The target is a PqqD family protein from Alphaproteobacteria. Its binding site is a mostly helical surface that combines hydrophobic side chains with a few charged ones, and the binder is a nanobody.

Target sequence: MALSRISEVVRRPHPLEAAVGDTQVLLDAEQGLYFGLNAVAAGIWRRLEQPLRVDDLCRMLGAEYAAAPARIEEDVLAFLTRLEAQNLIEIRA

Starting nanobody: QVQLVESGGGLVQAEGSLRLSCLVSGDTGFALYMGWYRQAPGKQREFVARISLLGLIDYADSVRGRFTISKDNSKKTLYLQMGSLQPEDTAVYYCRLDDYGDYWGQGTQVTVSS

Modelled complex:
């Protein structure tokens, strides 16, 4: 199923996490790959501990950051698409 | 009111390096979608690099692997580290904030001599 505004996503449990200042690194120990998260992205990762709709995530970010809603949506969808491609999140129907 | 001030340009030999800075000032609380563009004489302004709110980075193919964009939110400064510079990189480099308003700096000249 393609990722969209109405998709519900949740992080997968297998990545190891390490804080680096206010940023975070995710490590897939099975593949030996890492994925760096800036402070904003690390906050999203924390929220994904529980299932969350994409549009709800965009709304939360829009309340916190002074950016156009369409730009936030583009950025969130691109970010989540990358996480899905790295098997770091699960899309639920 | 937002102002963008570029610095760090200059004259450099081919294969050399420069680091450009863009200081963001004014009433914006968050400078979230920023990038670098350049314009060579007689050419249209072209995309160089950008960084998004979530840290997603994109580069023009012509600079990928040679240039690195970064930003320091605490200093409200966007950087462009330029390495392996070639004469075709000669241009005025502009910082851009792509938010609710479309803001540009005045530009900084980079000249790469052979």
């Amino acid at each position: 199923m393609a990722l969209s505004r109405i998709s519900e996503v949740v992080r997968r449990p297998h990545p190891l996490e390490a804080a680096v200042g206010d940023t975070q690194v995710l490590l897939d120990a099975e593949q030996g790959l890492y994925f760096g998260l800036n402070a904003v992205a690390a906050g999203i990762w924390r929220r994904l501990e529980q299932p969350l709709r994409v549009d709800d995530l965009c709304r939360m970010l829009g309340a916190e950051y002074a950016a156009a809603p369409a730009r936030i949506e583009e950025d969130v969808l691109a970010f989540l698409t990358r996480l899905e491609a790295q098997n770091l999140i699960e899309i639920r129907a | 009111q937002v102002q963008l001030v570029e610095s760090g340009g200059g004259l450099v030999q081919a294969e050399g390096s420069l680091r450009l800075s863009c200081l963001v000032s004014g009433d914006t609380g968050f400078a979230l979608y920023m990038g670098w563009y350049r314009q060579a004489p007689g050419k249209q302004r072209e995309f160089v690099a950008r960084i998004s709110l979530l840290g997603l980075i994109d580069y023009a193919d012509s600079v990928r692997g040679r240039f690195t964009i970064s930003k320091d939110n605490s200093k409200k400064t966007l950087y462009l580290q330029m390495g392996s510079l070639q004469p075709e990189d000669t241009a005025v480099y502009y910082c851009r904030l792509d938010d609710y308003g479309d803001y540009w700096g005045q530009g900084t000249q980079v000249t790469v001599s052979s």

The structures and binding effects described here all come from computation, not from experiment. Residues are numbered sequentially along each chain, without an antibody numbering scheme.

In the starting model, the binder's CDR1 loop meets target Tyr65, Ala67, Arg71 and Asp75. CDR2 lies against Asn38, Asp75 and a hydrophobic patch that includes Val40, Val76 and Phe79, while CDR3 reaches Arg71 and the stretch from Ala66 to Pro69. Each round makes substitutions in the current lead, the best design so far, which at first is the starting nanobody.

## Round 1: position 53

Benchmarked against the current lead, a variant with tryptophan in place of Leu53 ranks lower for predicted binding. This CDR2 leucine rests on target Val40 and Tyr65, and its backbone hydrogen-bonds to Asn38 and Asp75. The variant has no reliable pose, so the larger ring may be hard to accommodate in this setting.

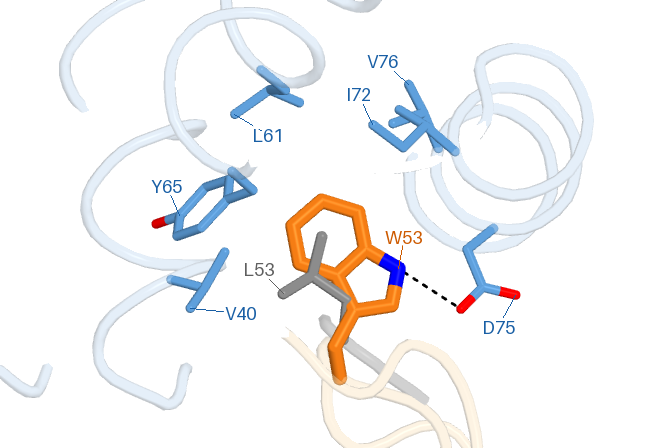
Tryptophan (orange) in place of Leu53 (gray), with target residues (blue) including Val40, Leu61, Tyr65 and Ile72. The close-ups each come from a single predicted structure, whose polar contacts are dashed; the description keeps to bonds found in a majority of the models.

## Round 2: positions 55 and 100

With serine in place of Gly55 and isoleucine in place of Tyr100, the binder is predicted to underperform the current lead. Gly55 in CDR2 only grazes target Asn38, while Tyr100 in CDR3 lies along Ala66 to Pro69 and hydrogen-bonds to the Ala67 backbone. The variant cannot be placed with confidence, and either substitution could be responsible.

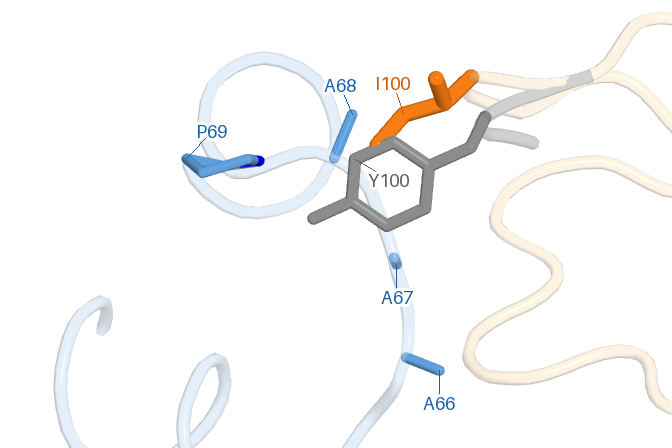
Isoleucine in place of Tyr100, overlaid on the lead's pose beside target Ala66 to Pro69.

## Round 3: positions 32, 98 and 100

This round puts isoleucine in place of Leu32, glutamate in place of Asp98 and leucine in place of Tyr100. In silico, affinity declines. The original residues contact target Tyr65, Arg71 and the Ala67 loop, respectively. Glutamate keeps the charge behind Asp98's salt bridge, but with no dependable pose, the cause remains unclear.

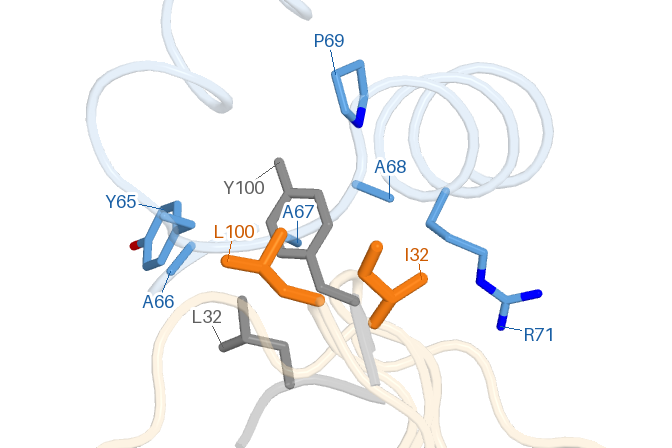
Leucine in place of Tyr100 and isoleucine in place of Leu32, overlaid on the lead's pose near target Tyr65, Ala67 and Arg71.

## Round 4: position 54

The sequence with glutamine in place of Leu54 is predicted to bind more loosely. This CDR2 leucine nestles among target Val40, Ala41, Ile44, Asp75, Val76 and Phe79. No convincing pose emerges for the variant, plausibly because a polar amide is costly to bury in such greasy surroundings.

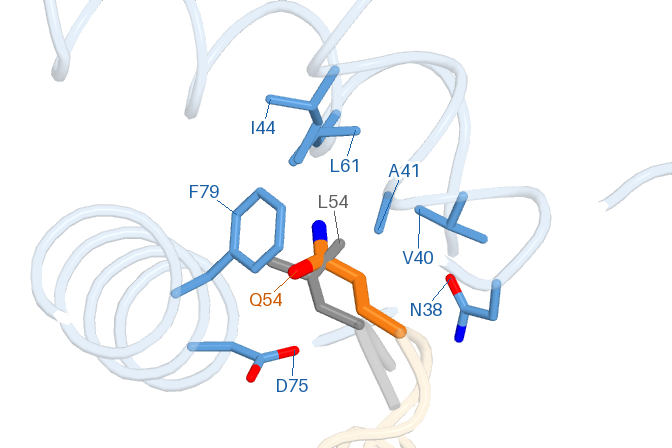
Glutamine in place of Leu54, overlaid on the lead's pose among target Val40, Ala41, Ile44 and Phe79.

## Round 5: positions 53, 56 and 99

With tryptophan in place of Leu53, methionine in place of Leu56 and glycine in place of Asp99, predicted recognition of the target improves. This becomes the current lead.

The pose shifts. Trp53 keeps leucine's contacts with target Val40 and Tyr65, adds Leu61 and Ile72, and hydrogen-bonds to Asp75. Met56 covers Ala78, Phe79 and Arg82, as leucine did. Where Asp99 only brushed the target, the Gly99 backbone hydrogen-bonds to Arg71. In CDR1, Phe30 gains contact with Ala67 and Ile72, while Leu32 leaves Tyr65 and Tyr33 loses its hold on Ala67 and the Arg71 backbone.

Tryptophan alone fared worse in round 1, so its value seems to depend on its companions, and no single substitution can take the credit.

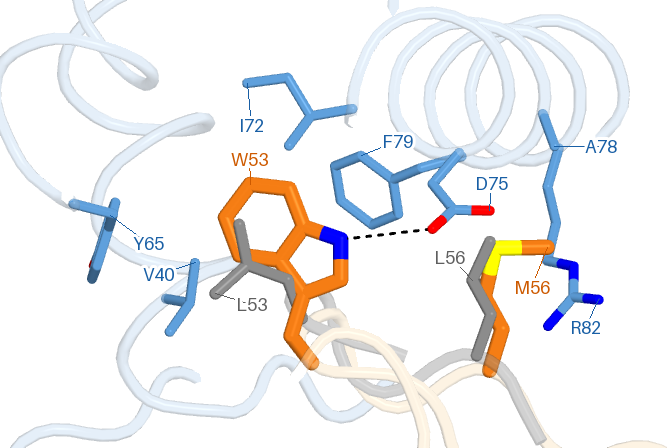
Tryptophan in place of Leu53 and methionine in place of Leu56, with target Val40, Tyr65, Ile72, Asp75 and Phe79.

## Round 6: position 100

Serine in place of Tyr100 appears favorable to predicted binding, and it is carried forward. Tyrosine touches target Ala66 and Ala67 and hydrogen-bonds to their backbones, whereas serine makes no lasting contact. The contacts do not explain the gain, though they suggest that this pose can do without the ring.

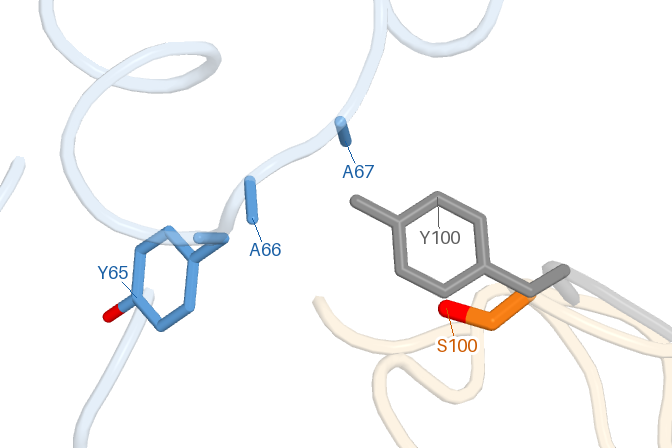
Serine in place of Tyr100, near target Tyr65, Ala66 and Ala67.

## Round 7: positions 30, 33 and 99

A variant with tyrosine in place of Phe30, isoleucine in place of Tyr33 and valine in place of Gly99 ranks far below the current lead for predicted binding. In the lead, Phe30 sits against target Tyr65, Ala67 and Ile72, Tyr33 hydrogen-bonds to Asp75, and Gly99 to Arg71. Isoleucine cannot replace tyrosine's hydroxyl, but the variant's pose is too uncertain to apportion the loss.

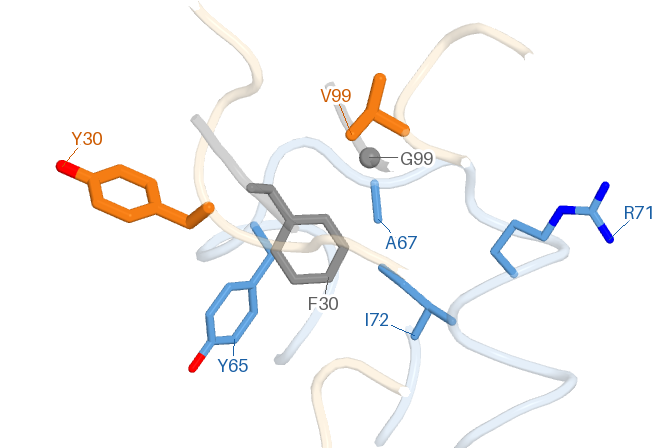
Tyrosine in place of Phe30 and valine in place of Gly99, with target Tyr65, Ala67, Arg71 and Ile72.

## Round 8: positions 53 and 99

Given methionine in place of Trp53 and aspartate in place of Gly99, the binder is predicted to underperform the current lead by a wide margin. Met53 retains target Val40 and Tyr65 but misses Leu61 and Ile72. Asp99 loses the Arg71 hydrogen bond, and Phe30 slips off Tyr65 and Ala67. CDR2 regains some starting contacts, including Ser52's bond to Asp75, apparently too little to compensate.

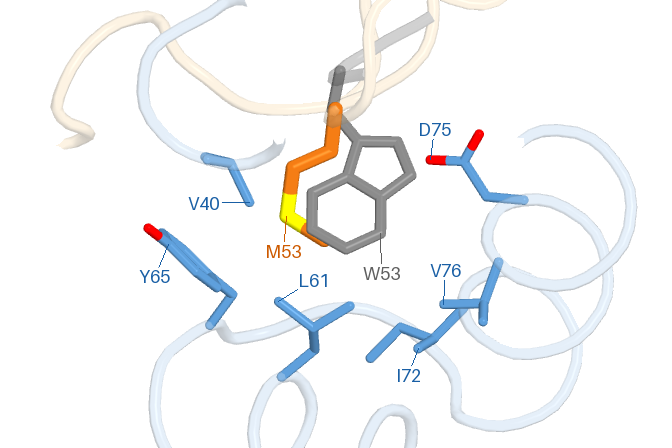
Methionine in place of Trp53, with target Val40, Leu61, Tyr65 and Ile72.

## Round 9: position 30

With tyrosine in place of Phe30 as the only substitution, computed affinity declines sharply. The ring keeps target Tyr65 but loses Ala67 and Ile72. The added hydroxyl probably fits poorly in this nonpolar niche, and it could alone account for round 7.

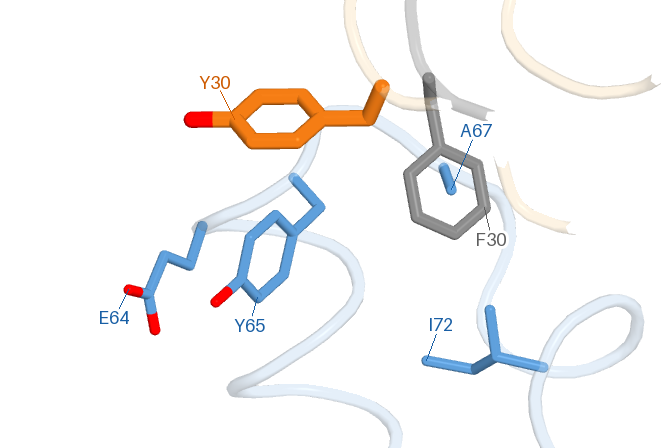
Tyrosine in place of Phe30, near target Glu64, Tyr65, Ala67 and Ile72.

## Round 10: position 54

The sequence with tyrosine in place of Leu54 is expected to bind much more loosely. Leucine fits among target Val40, Ile44, Asp75, Val76 and Phe79, while the variant finds no trustworthy pose. Together with round 4, this suggests a pocket that prefers a compact, nonpolar side chain.

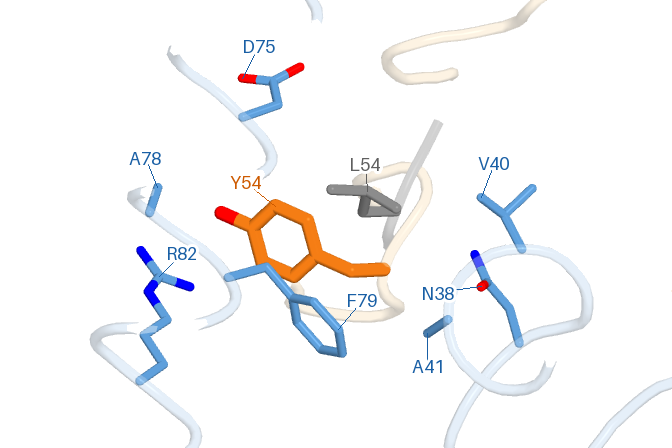
Tyrosine in place of Leu54, with target Val40, Ala41, Asp75 and Phe79.

## Round 11: positions 54, 98 and 99

With alanine in place of Leu54, asparagine in place of Asp98 and leucine in place of Gly99, predicted recognition is far poorer. No pose is secure. Alanine would underfill the hydrophobic pocket, asparagine lacks the charge that pairs with target Arg71, and leucine restricts a flexible backbone. Any of these may contribute.

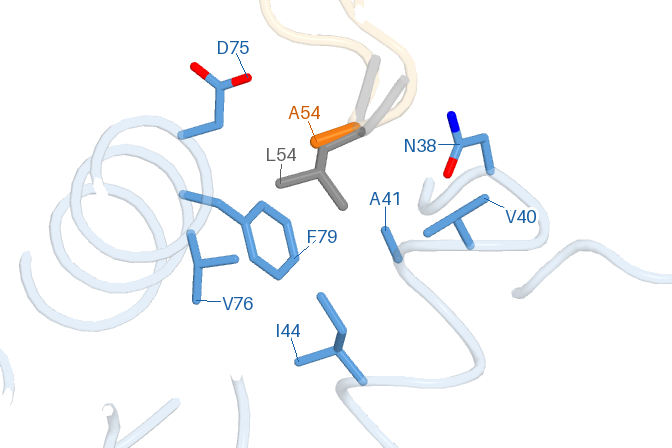
Alanine in place of Leu54, overlaid on the lead's pose among target Val40, Ile44, Val76 and Phe79.

## Round 12: position 30

Serine in place of Phe30 seems unfavorable to binding in the model. It merely skims target Tyr65 and Ala66, and although binder Leu32 picks up Ala67, the ring's contact with Ile72 is gone. As with tyrosine, the likely cost is lost hydrophobic packing.

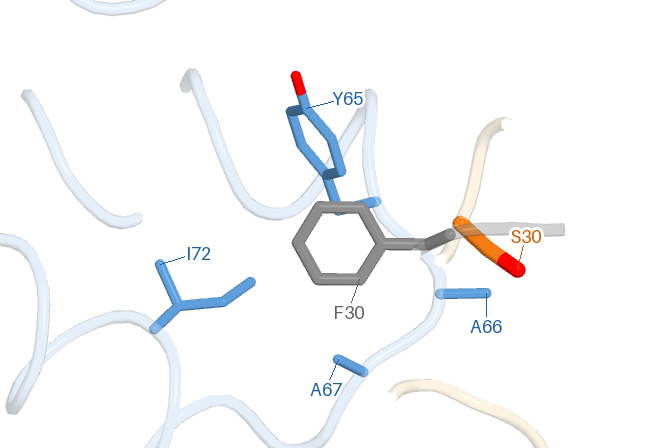
Serine in place of Phe30, with target Tyr65, Ala66, Ala67 and Ile72.

## Round 13: position 99

Against the current lead, a variant with glutamine in place of Gly99 ranks lower for predicted binding. The backbone bond to target Arg71 survives, and binder Trp53 even gains Val76, so the contacts offer no explanation. Glycine may allow a CDR3 shape that other residues adopt less easily.

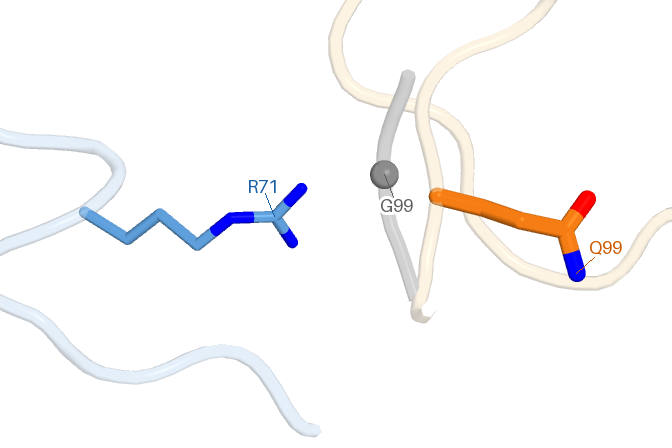
Glutamine in place of Gly99, beside target Arg71.

## Round 14: positions 30, 54 and 99

Carrying histidine in place of Phe30, histidine in place of Leu54 and aspartate in place of Gly99, the binder is predicted to fall far short of the current lead. Its placement is uncertain. Polar rings replace two hydrophobic anchors, and the glycine beside target Arg71 is lost, so several causes are plausible.

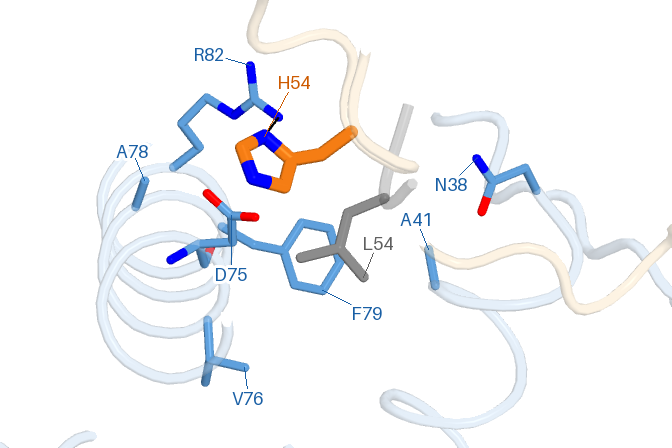
Histidine in place of Leu54, with target Ala41, Asp75, Val76 and Phe79.

## Round 15: positions 30 and 54

With asparagine in place of Phe30 and tyrosine in place of Leu54, affinity drops steeply in silico. The pose is unresolved, as it was with Tyr54 alone. Asparagine is probably also a poor substitute for the ring against target Tyr65 and Ile72, but its effect cannot be separated.

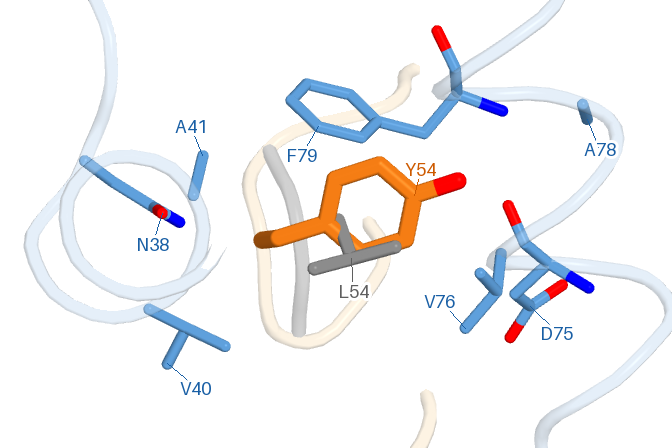
Tyrosine in place of Leu54, overlaid on the lead's pose near target Val40, Val76 and Phe79.

## Round 16: positions 55 and 99

The sequence with asparagine in place of Gly55 and isoleucine in place of Gly99 is modelled as binding far more loosely. Gly55 hardly meets target Asn38, whereas Gly99 bonds to Arg71. The variant yields no credible pose, perhaps because removing the glycines constrains the loops.

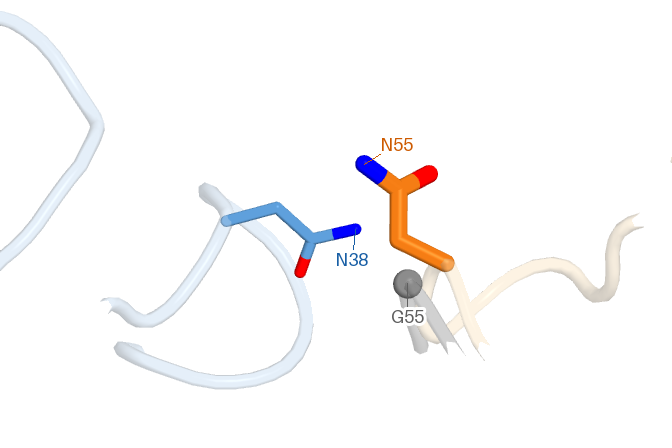
Asparagine in place of Gly55, beside target Asn38.

## Round 17: positions 32 and 34

With glutamine in place of Leu32 and glutamate in place of Met34, predicted recognition improves, and both CDR1 substitutions are kept. Leu32 makes only glancing contact with target Arg71, Ile72 and Asp75. Gln32, whose amide can both donate and accept hydrogen bonds, bonds to Asp75 and to the side chain and backbone of Arg71. Binder Trp53 also gains Val76. Neither residue at position 34 steadily touches the target, so glutamine is the likelier contributor, although it is never tested alone.

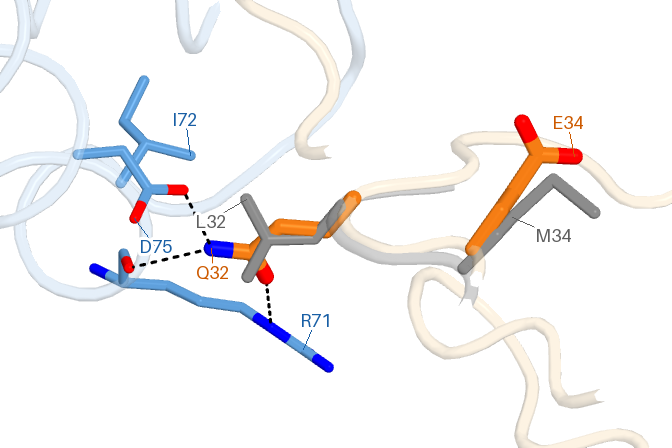
Glutamine in place of Leu32 and glutamate in place of Met34, with target Arg71, Ile72 and Asp75.

## What the target wants

The best design is the round 17 lead, which carries Gln32, Glu34, Trp53, Met56, Gly99 and Ser100. It has a confidently modelled interface and is predicted to bind far better than the starting nanobody.

Final nanobody: QVQLVESGGGLVQAEGSLRLSCLVSGDTGFAQYEGWYRQAPGKQREFVARISWLGMIDYADSVRGRFTISKDNSKKTLYLQMGSLQPEDTAVYYCRLDGSGDYWGQGTQVTVSS

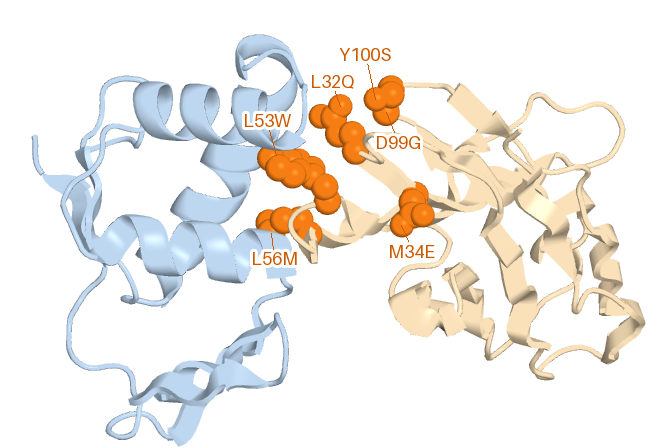
The final complex, with the target pale blue, the binder pale orange and the substituted side chains as orange spheres.

The predictions favor three hydrophobic anchors on the binder. Phe30 supplies a nonpolar ring for target Tyr65, Ala67 and Ile72. Leu54 gives a compact aliphatic fit against Val40, Val76 and Phe79. Trp53 spans Val40, Leu61, Tyr65 and Ile72, but is favored only in the company of Met56, which lies on Ala78 and Phe79, and Gly99.

Around the target's charged Arg71 and Asp75, the preferred design offers polar partners. Gln32 bridges the two, Tyr33 and Trp53 hydrogen-bond to Asp75, and Arg71 receives a salt bridge from Asp98 and a backbone bond from Gly99. At binder position 100, a small serine is preferred to tyrosine in this pose.

The predictions argue against polar or hydroxyl-bearing replacements for Phe30, polar or bulky residues at position 54, and adding a side chain at position 99. Changes to Tyr33, Gly55 and Asp98 appear only in unfavorable combinations, so keeping those residues is prudent, though less firmly supported.